Side-chain swaps in a minibinder against a pentatricopeptide repeat protein

The target is a pentatricopeptide repeat-containing protein from Pentapetalae.

Target sequence: MISIFAKNKMYDRAHEMLHLIHESGLQPDLITYNSLMDMYARGGECWKAEEILKGLQKAGGKTDLVSYNTVIKGFCRKGLMQEAIRILSEMTTRGIRPCIVTYNTFVTGYAGQGMFTEVDDVISYMMQHNCRPNELTYKIVVDGYCKVKKYREALEFLSKIKEMDKSFDDQSVQRLIFLVRDHM

Starting binder: DDDDDDFFGDDSLRAAIRRLARQLQLALQQARRRAKGKKGREIVERLTEAIEDFLEFLASKFGVSID

The two are predicted to dock like this:
């Protein structure tokens, strides 16, 4: 039998559970909703994760940074970057400020697709919005270059970190250079 | 599938499913405390079955044990 049934059955089961919880006179807490969104996103059902987010908002429930990051990660994992940007815009409109996890998720999505111009744009944007990249941010970029065997481009990126982020620690840069050279 | 390497640094699927299972069991426990009459007990029975079915489906889909 075809894989379509396996993928689609996940969202139907979760919907039935939420309906029955509601019939029992309960409202699941935010942690439960975020966990369901996470399972949908990991299962490739990004639109169903967003549906849960929207349903919670329509019912007057609170959504938080974890809620939005979970849905954004789902879209980024699938390479649906325009949809991830749309969710980021909604997040910001509702007064929820992106954090390092939010930006690293976008960097991961773009780097995973080899879209390094867009990676540079995200890094510039996060710095402009008072969210300083960390070693993980730069490691994600480096890993992205190495995955497509663009080792010299990874080294060039690393050589520019001091110009972009003067406070970034020299030992961290050397660790990242070492990681690139190990792949070569 | 394995075609899309995971750069996203997720926690283990086993841990994530276990966390969800705990949340659903807490909700079920609360539903049992609130159940009134035959209708309430019927809803609790259906919810129990739905939770077990969903967690079993997730465990099978992701190749993990949730016991």
């Amino acid at each position: 039998m075809i894989s379509i049934f396996a993928k689609n059955k996940m969202y139907d089961r979760a919907h039935e559970m939420l309906h029955l919880i509601h019939e029992s006179g309960l409202q699941p807490d935010l942690i439960t909703y975020n966990s369901l969104m996470d399972m949908y996103a990991r299962g490739g059902e990004c639109w169903k994760a967003e549906e849960i987010l929207k349903g919670l908002q329509k019912a007057g429930g609170k959504t938080d940074l974890v809620s939005y990051n979970t849905v954004i990660k789902g879209f980024c994992r699938k390479g649906l970057m325009q949809e991830a940007i749309r969710i980021l815009s909604e997040m910001t409109t509702r007064g929820i400020r992106p954090c390092i996890v939010t930006y690293n998720t976008f960097v991961t999505g773009y780097a995973g697709q080899g879209m390094f111009t867009e990676v540079d744009d995200v890094i510039s944007y996060m710095m402009q919005h008072n969210c300083r990249p960390n070693e993980l941010t730069y490691k994600i970029v480096v890993d992205g270059y190495c995955k497509v065997k663009k080792y010299r481009e990874a080294l060039e990126f690393l050589s520019k970190i001091k110009e972009m982020d003067k406070s970034f620690d020299d030992q961290s840069v050397q660790r990242l250079i070492f990681l690139v050279r190990d792949h070569m | 599938d394995d075609d899309d390497d995971d750069f996203f640094g997720d926690d283990s699927l086993r841990a994530a499913i276990r966390r969800l299972a705990r949340q659903l069991q807490l909700a079920l426990q609360q539903a049992r405390r609130r159940a009134k009459g035959k209708k309430g007990r019927e809803i609790v029975e259906r919810l129990t079955e739905a939770i077990e079915d969903f967690l079993e489906f997730l465990a099978s889909k992701f190749g993990v044990s949730i016991d």

All structures and binding outcomes here are computed predictions, not measurements.

Problem: Does swapping the binder's Leu24 to Met and Phe54 to Leu make it stick better?

Solution: No, predicted binding is far worse, and the starting design remains the current lead. Leu24, on the binder's first helix, rests against target Met17, while Phe54, on the second, spans target Arg13, Ala14, Met17 and Leu36. Losing that broad ring may matter, but the variant cannot be placed reliably on the target, so its contacts are unknown.

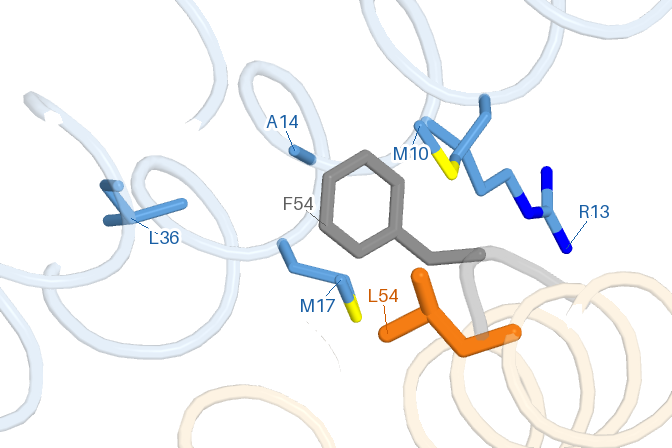
Phe54 to Leu near target Met10, Arg13, Ala14, Met17 and Leu36, with the old side chain gray, the new one orange and target residues blue. The close-ups each come from a single predicted structure, whose polar contacts are dashed; the text follows the consensus of the predictions, so the two can differ.

Problem: Would a design with Asp5 to Trp and Leu47 to Trp outcompete the current lead?

Solution: No, it is predicted to lose heavily. Asp5, in the binder's opening loop, only grazes target Lys147, and Leu47, on the second helix, lies against target Leu20 and Ile21. Tryptophan might be too bulky there, though no dependable bound structure emerges to show it.

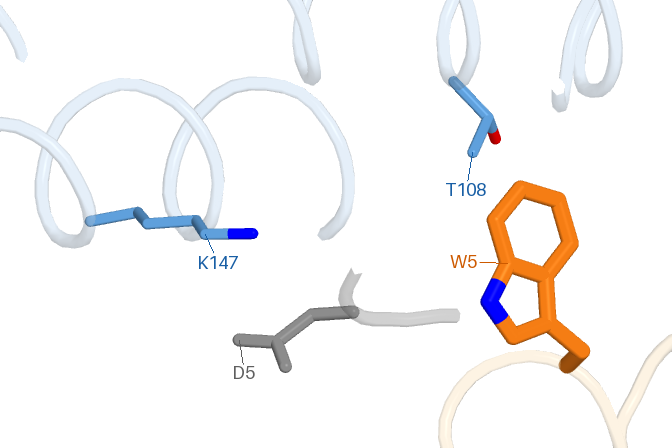
Asp5 to Trp, laid onto the earlier design's pose, with target Thr108 and Lys147.

Problem: Does the binder gain or lose affinity with Ala27 to Trp and Leu47 to Met?

Solution: It gains predicted affinity and becomes the current lead. Ala27, on the first helix, hardly reaches target Ile21 and Leu26. Tryptophan covers both, extends along target Gln27, Pro28 and Asp29, and hydrogen-bonds to target Thr32. Met47 keeps leucine's partners. The large ring plausibly fills unused space beside the target loop, although the two swaps are not tested separately.

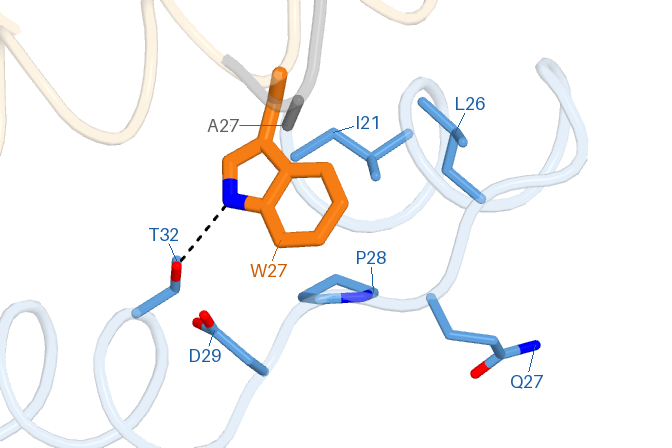
Ala27 to Trp, with target Ile21, Leu26, Gln27, Pro28, Asp29 and Thr32.

Problem: Do Leu24 to Phe and Lys61 to Ile improve binding?

Solution: Yes, modelled binding improves, and both swaps are carried forward. Phe24 keeps the contact with target Met17 and adds Ala14. On the second helix, Lys61 gives up a hydrogen bond to the backbone of target Gly43, and isoleucine meets target Ile2 instead. Better hydrophobic packing is a reasonable explanation, but the whole binder also shifts.

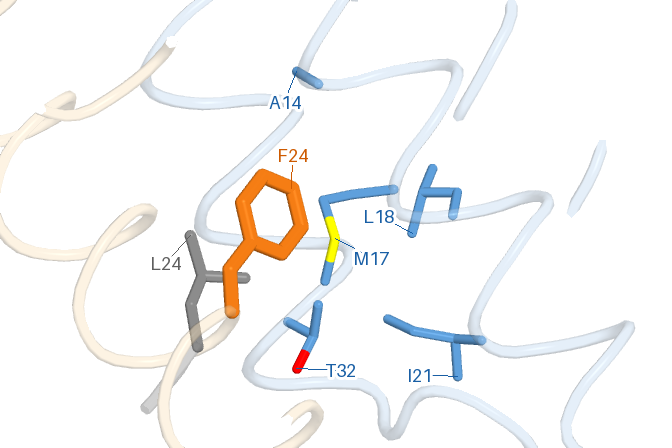
Leu24 to Phe, with target Ala14, Met17, Leu18, Ile21 and Thr32.

Problem: Would a design with Trp27 to Ala and Asp53 to His beat the current lead?

Solution: Plausibly not; they are predicted to be evenly matched, and the lead stays. Of tryptophan's partners, Ala27 retains only target Ile21. On the second helix, His53 loses aspartate's salt bridge to target Arg13. Small gains appear elsewhere, such as binder Phe24 reaching target Leu18, but the contacts do not readily explain the tie.

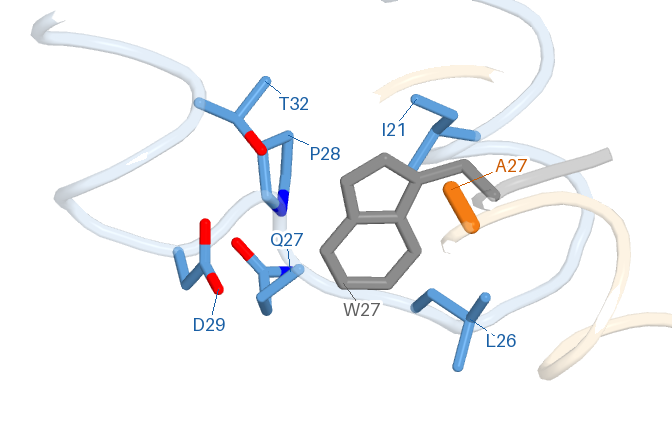
Trp27 to Ala, with target Ile21, Leu26 through Asp29, and Thr32.

Problem: Is affinity gained or lost with Asp4 to Glu and Leu13 to Ile?

Solution: Predicted affinity falls. Binder loop position 4 has no lasting contact in either form. Leu13, on the first helix, touches target Arg42 and Gly43, whereas isoleucine reaches only Arg42. A side chain that branches closer to the backbone may fit this spot less well.

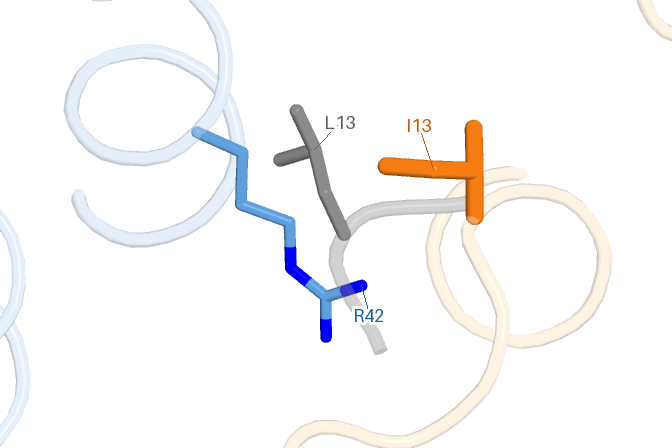
Leu13 to Ile beside target Arg42, with the old binder laid onto the new pose.

Problem: Does the binder hold on better with Phe8 to Glu and Phe24 to Trp?

Solution: No, computed binding is worse. Phe8, in the loop, lies against target Lys73, Cys76, Arg77, Thr105 and Thr108, and glutamate keeps none of these. Trp24 adds target Leu18, Ile21 and Thr32 to phenylalanine's partners. Either lost loop packing or crowding by the larger ring could be responsible.

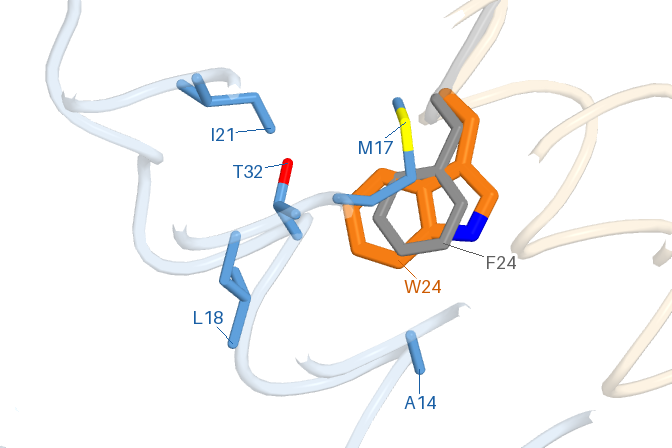
Phe24 to Trp, with target Ala14, Met17, Leu18, Ile21 and Thr32.

Problem: Would a design with Phe7 to Gln and Ile43 to Ala win out over the current lead?

Solution: No, it is expected to lose by a wide margin. The binder's Phe7 sits on target Thr108, Gly112, Gly144 and Lys147, while glutamine merely brushes Arg77. Ile43, on the second helix, presses against target Glu23 and Ser24, while the shorter alanine scarcely reaches Ser24 and Leu26. The binder shifts, perhaps because it loses support in both places.

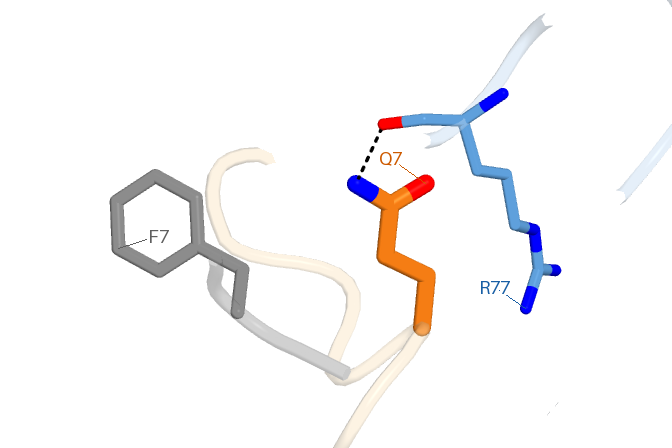
Phe7 to Gln near target Arg77, with the old binder laid onto the new pose.

Problem: What happens to affinity with Ser12 to Gly and Trp27 to Leu?

Solution: It is predicted to drop. Ser12, on the first helix, hydrogen-bonds to target Arg42; glycine loses that bond and also tends to loosen helices. Leu27 keeps only target Ile21 and Pro28. Since the design with alanine at 27 holds level, a smaller side chain there is not a sufficient explanation.

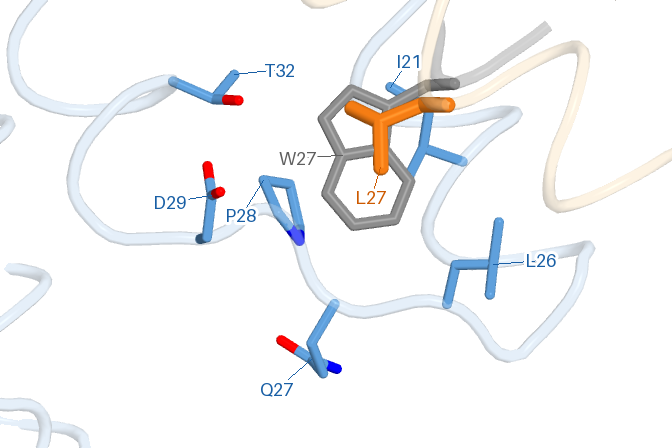
Trp27 to Leu, with target Ile21, Leu26 through Asp29, and Thr32.

Problem: Do Asp6 to Tyr and Phe8 to Met make the binder stick better?

Solution: No, predicted binding stays roughly where it is, and neither swap is kept. Binder position 6 trades a salt bridge with target Arg77 for packing against target Ile140, and Met8 makes no lasting contact. This suggests that Phe8 is dispensable, or that the tyrosine compensates for it.

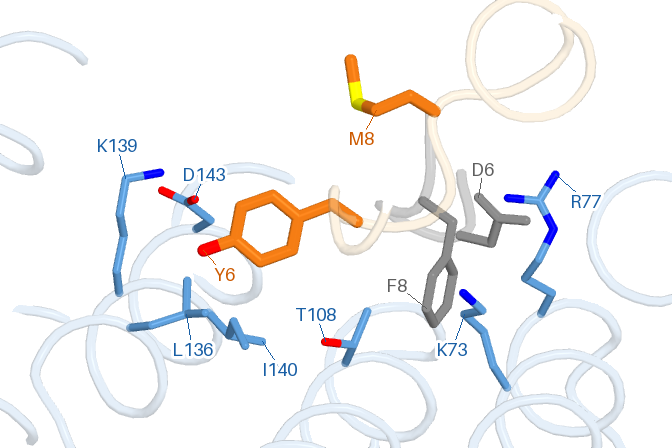
Phe8 to Met and Asp6 to Tyr, with target residues including Lys73, Arg77, Thr108 and Ile140.

Problem: Would a design with Leu13 to Gln and Ile17 to Ala outcompete the current lead?

Solution: Yes, it is predicted to, and it takes over as the lead. Gln13 still lies against target Arg42 and Gly43, and adds hydrogen bonds to target Lys7, Tyr11 and the backbone of Met39. An amide can both donate and accept hydrogen bonds, which seems to suit this polar site. One helical turn away, Ala17 keeps target Met39 but lets go of Met10. The gain belongs to the pair.

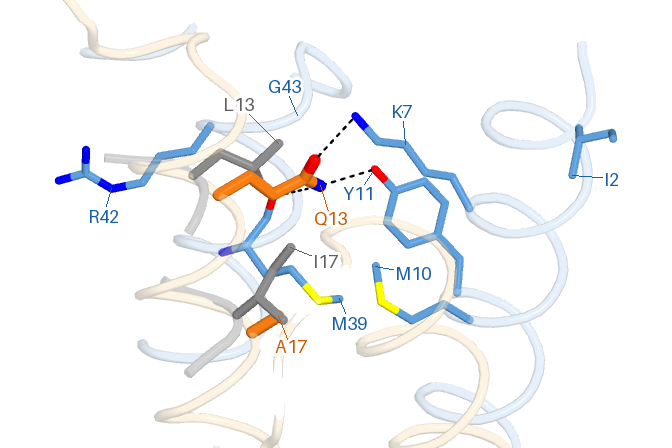
Leu13 to Gln and Ile17 to Ala, with target residues including Lys7, Met10, Tyr11, Met39 and Arg42.

Problem: Does affinity rise or fall with Ala16 to Asn and Trp27 to Gln?

Solution: Modelled affinity falls. Ala16, on the first helix, touches target Asp38 and Met39. Asparagine leaves Met39 and hydrogen-bonds to target Asp38 and the Ser35 backbone. Glutamine at binder position 27 keeps only target Ile21. The new bonds may not repay the cost of stripping water from polar groups and giving up nonpolar contact.

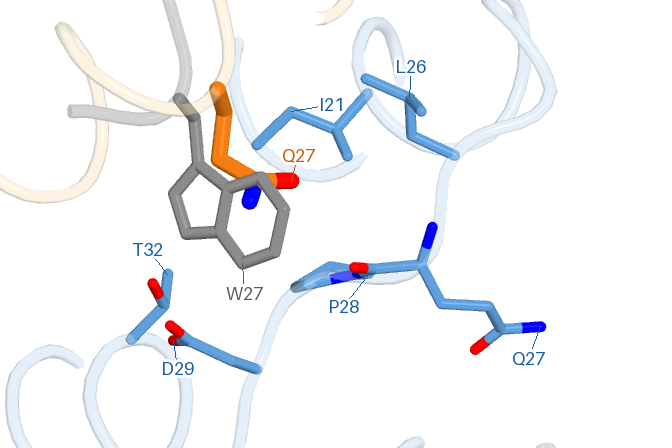
Trp27 to Gln, with target Ile21, Leu26 through Asp29, and Thr32.

Problem: Is binding any tighter with Trp27 to Met and Ile61 to Leu?

Solution: No, it is predicted to weaken. Met27 holds target Ile21, Leu26 and Pro28 but loses the rest of that loop and the bond to Thr32. In the current lead, Ile61 sits on target Ala6, Lys7 and Met10; leucine exchanges Lys7 for Ile2. Both swaps stay hydrophobic, so shape or the missing hydrogen bond may make the difference.

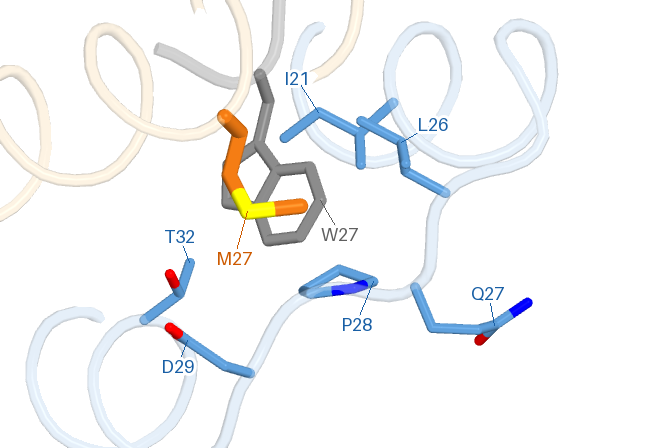
Trp27 to Met, with target Ile21, Leu26 through Asp29, and Thr32.

Problem: Would a design with Asp53 to Gln and Phe54 to Asn displace the current lead?

Solution: No, it is predicted to fall far behind. Gln53 still touches target Arg13 but cannot form the salt bridge. Phe54 covers target Met10, Arg13, Ala14 and Met39; asparagine, with the binder repositioned, meets target Arg13 and Met17 and hydrogen-bonds to Tyr40. A small polar group is probably a poor substitute on this largely greasy surface, consistent with the earlier design carrying Leu54.

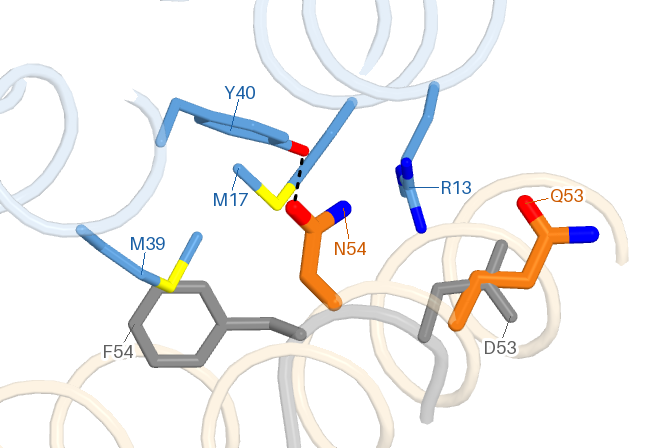
Phe54 to Asn and Asp53 to Gln near target Arg13, Met17, Met39 and Tyr40, with the old binder laid onto the new pose.

Problem: Does the binder gain or lose affinity with Asp6 to Asn and Gln30 to Leu?

Solution: Neither; predicted affinity is about unchanged, and the lead stays. Binder position 6 now has no lasting contact as either residue. On the first helix, Leu30 settles against target Leu26, which glutamine only skims, but this extra contact apparently adds little.

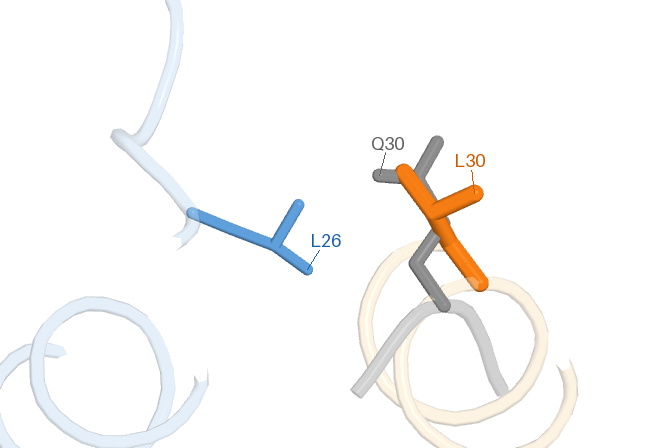
Gln30 to Leu, with target Leu26.

Problem: Do Arg46 to His and Asp53 to Phe strengthen binding?

Solution: No, computed binding worsens. On the second helix, His46 keeps target Leu20 but loses arginine's salt bridge to target Glu16. Phe53 stays against target Arg13 without pairing with its charge. Complementary charges probably help along this helix, although the earlier design with His53 gives up that bridge and holds level.

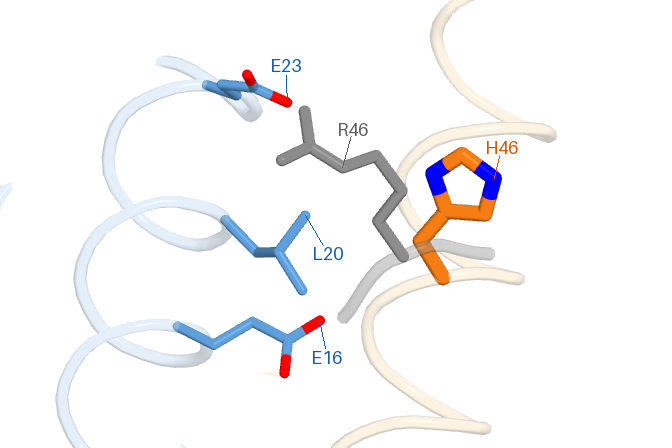
Arg46 to His, with target Glu16, Leu20 and Glu23.

Problem: Would a design with Phe7 to Ile and Gln23 to Phe beat the current lead?

Solution: No, it is expected to lose badly. Phe7 now rests on target Ala41, Arg42, Lys73, Gly74 and Arg77, and isoleucine finds no lasting partner. Gln23, on the first helix, touches target Ile31 and Thr32, while phenylalanine reaches Leu18, Pro28, Thr32 and Leu36. The binder moves, and its Gln13 loses the bonds to target Lys7 and Tyr11. The new ring may gain its packing by pulling the helix out of place.

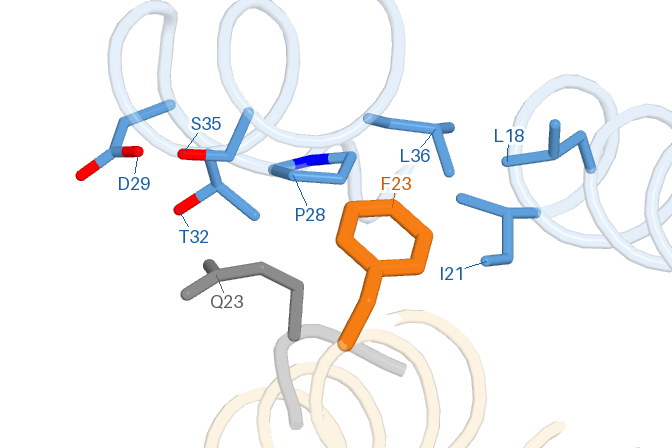
Gln23 to Phe, with target residues including Leu18, Pro28, Thr32 and Leu36.

Problem: What do Phe7 to Asn and Ala31 to Leu do to affinity?

Solution: Predicted affinity is about the same, so neither swap is kept. Asn7 replaces the ring's packing with a backbone hydrogen bond to target Arg77. Position 31, on the first helix, only grazes target Ser24 and Leu26 either way. Phe7 thus looks replaceable, which hints that Ile43 to Ala and Gln23 to Phe contribute to the large losses in their designs.

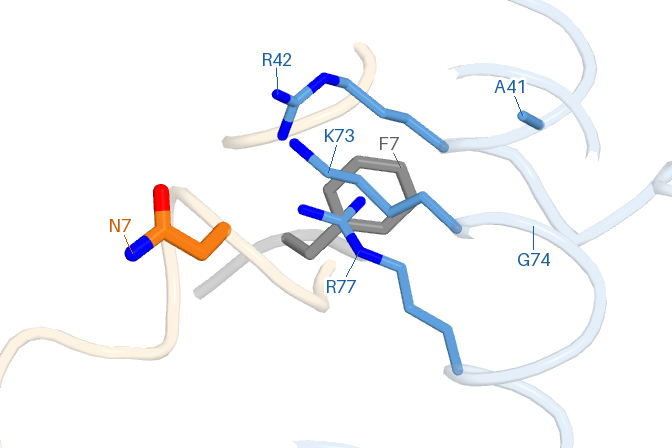
Phe7 to Asn, with target Ala41, Arg42, Lys73, Gly74 and Arg77.

The best design overall carries Leu13 to Gln, Ile17 to Ala, Leu24 to Phe, Ala27 to Trp, Leu47 to Met and Lys61 to Ile. It is predicted to bind far better than the starting design, and its interface is modelled with confidence.

Final binder: DDDDDDFFGDDSQRAAARRLARQFQLWLQQARRRAKGKKGREIVERMTEAIEDFLEFLASIFGVSID

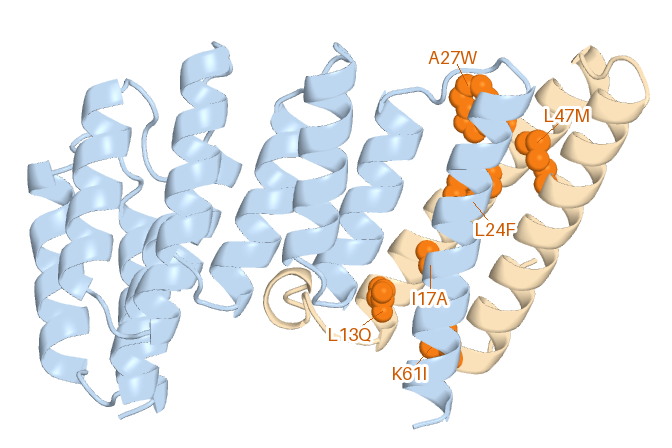
The final complex, with the target pale blue, the binder pale orange and side chains that differ from the start as orange spheres.

The predictions favor two binder helices that lay hydrophobic side chains across target Met10, Ala14, Met17, Ile21 and Met39. Phenylalanines at binder positions 24 and 54 form the center, supported by Ile43, Met47 and Ile61. Tryptophan is favored at 27, where it covers the target loop from Leu26 to Asp29 and bonds to target Thr32, although one design with alanine there does as well.

Around that core, they favor matched polar groups: binder Gln13, alongside a small Ala17, for target Lys7 and Tyr11; binder Ser12 for target Arg42; and binder Arg46 and Asp53 opposite target Glu16 and Arg13. The binder's opening loop changes partners readily and tolerates some swaps, while designs with leucine at 30 or 31 show no clear gain.

Because every swap comes with a partner, the cautions are inferences. The predictions argue against shrinking binder Phe54 or Ile43, putting a large ring at 23 or 47, and removing the charges at 46 and 53 together.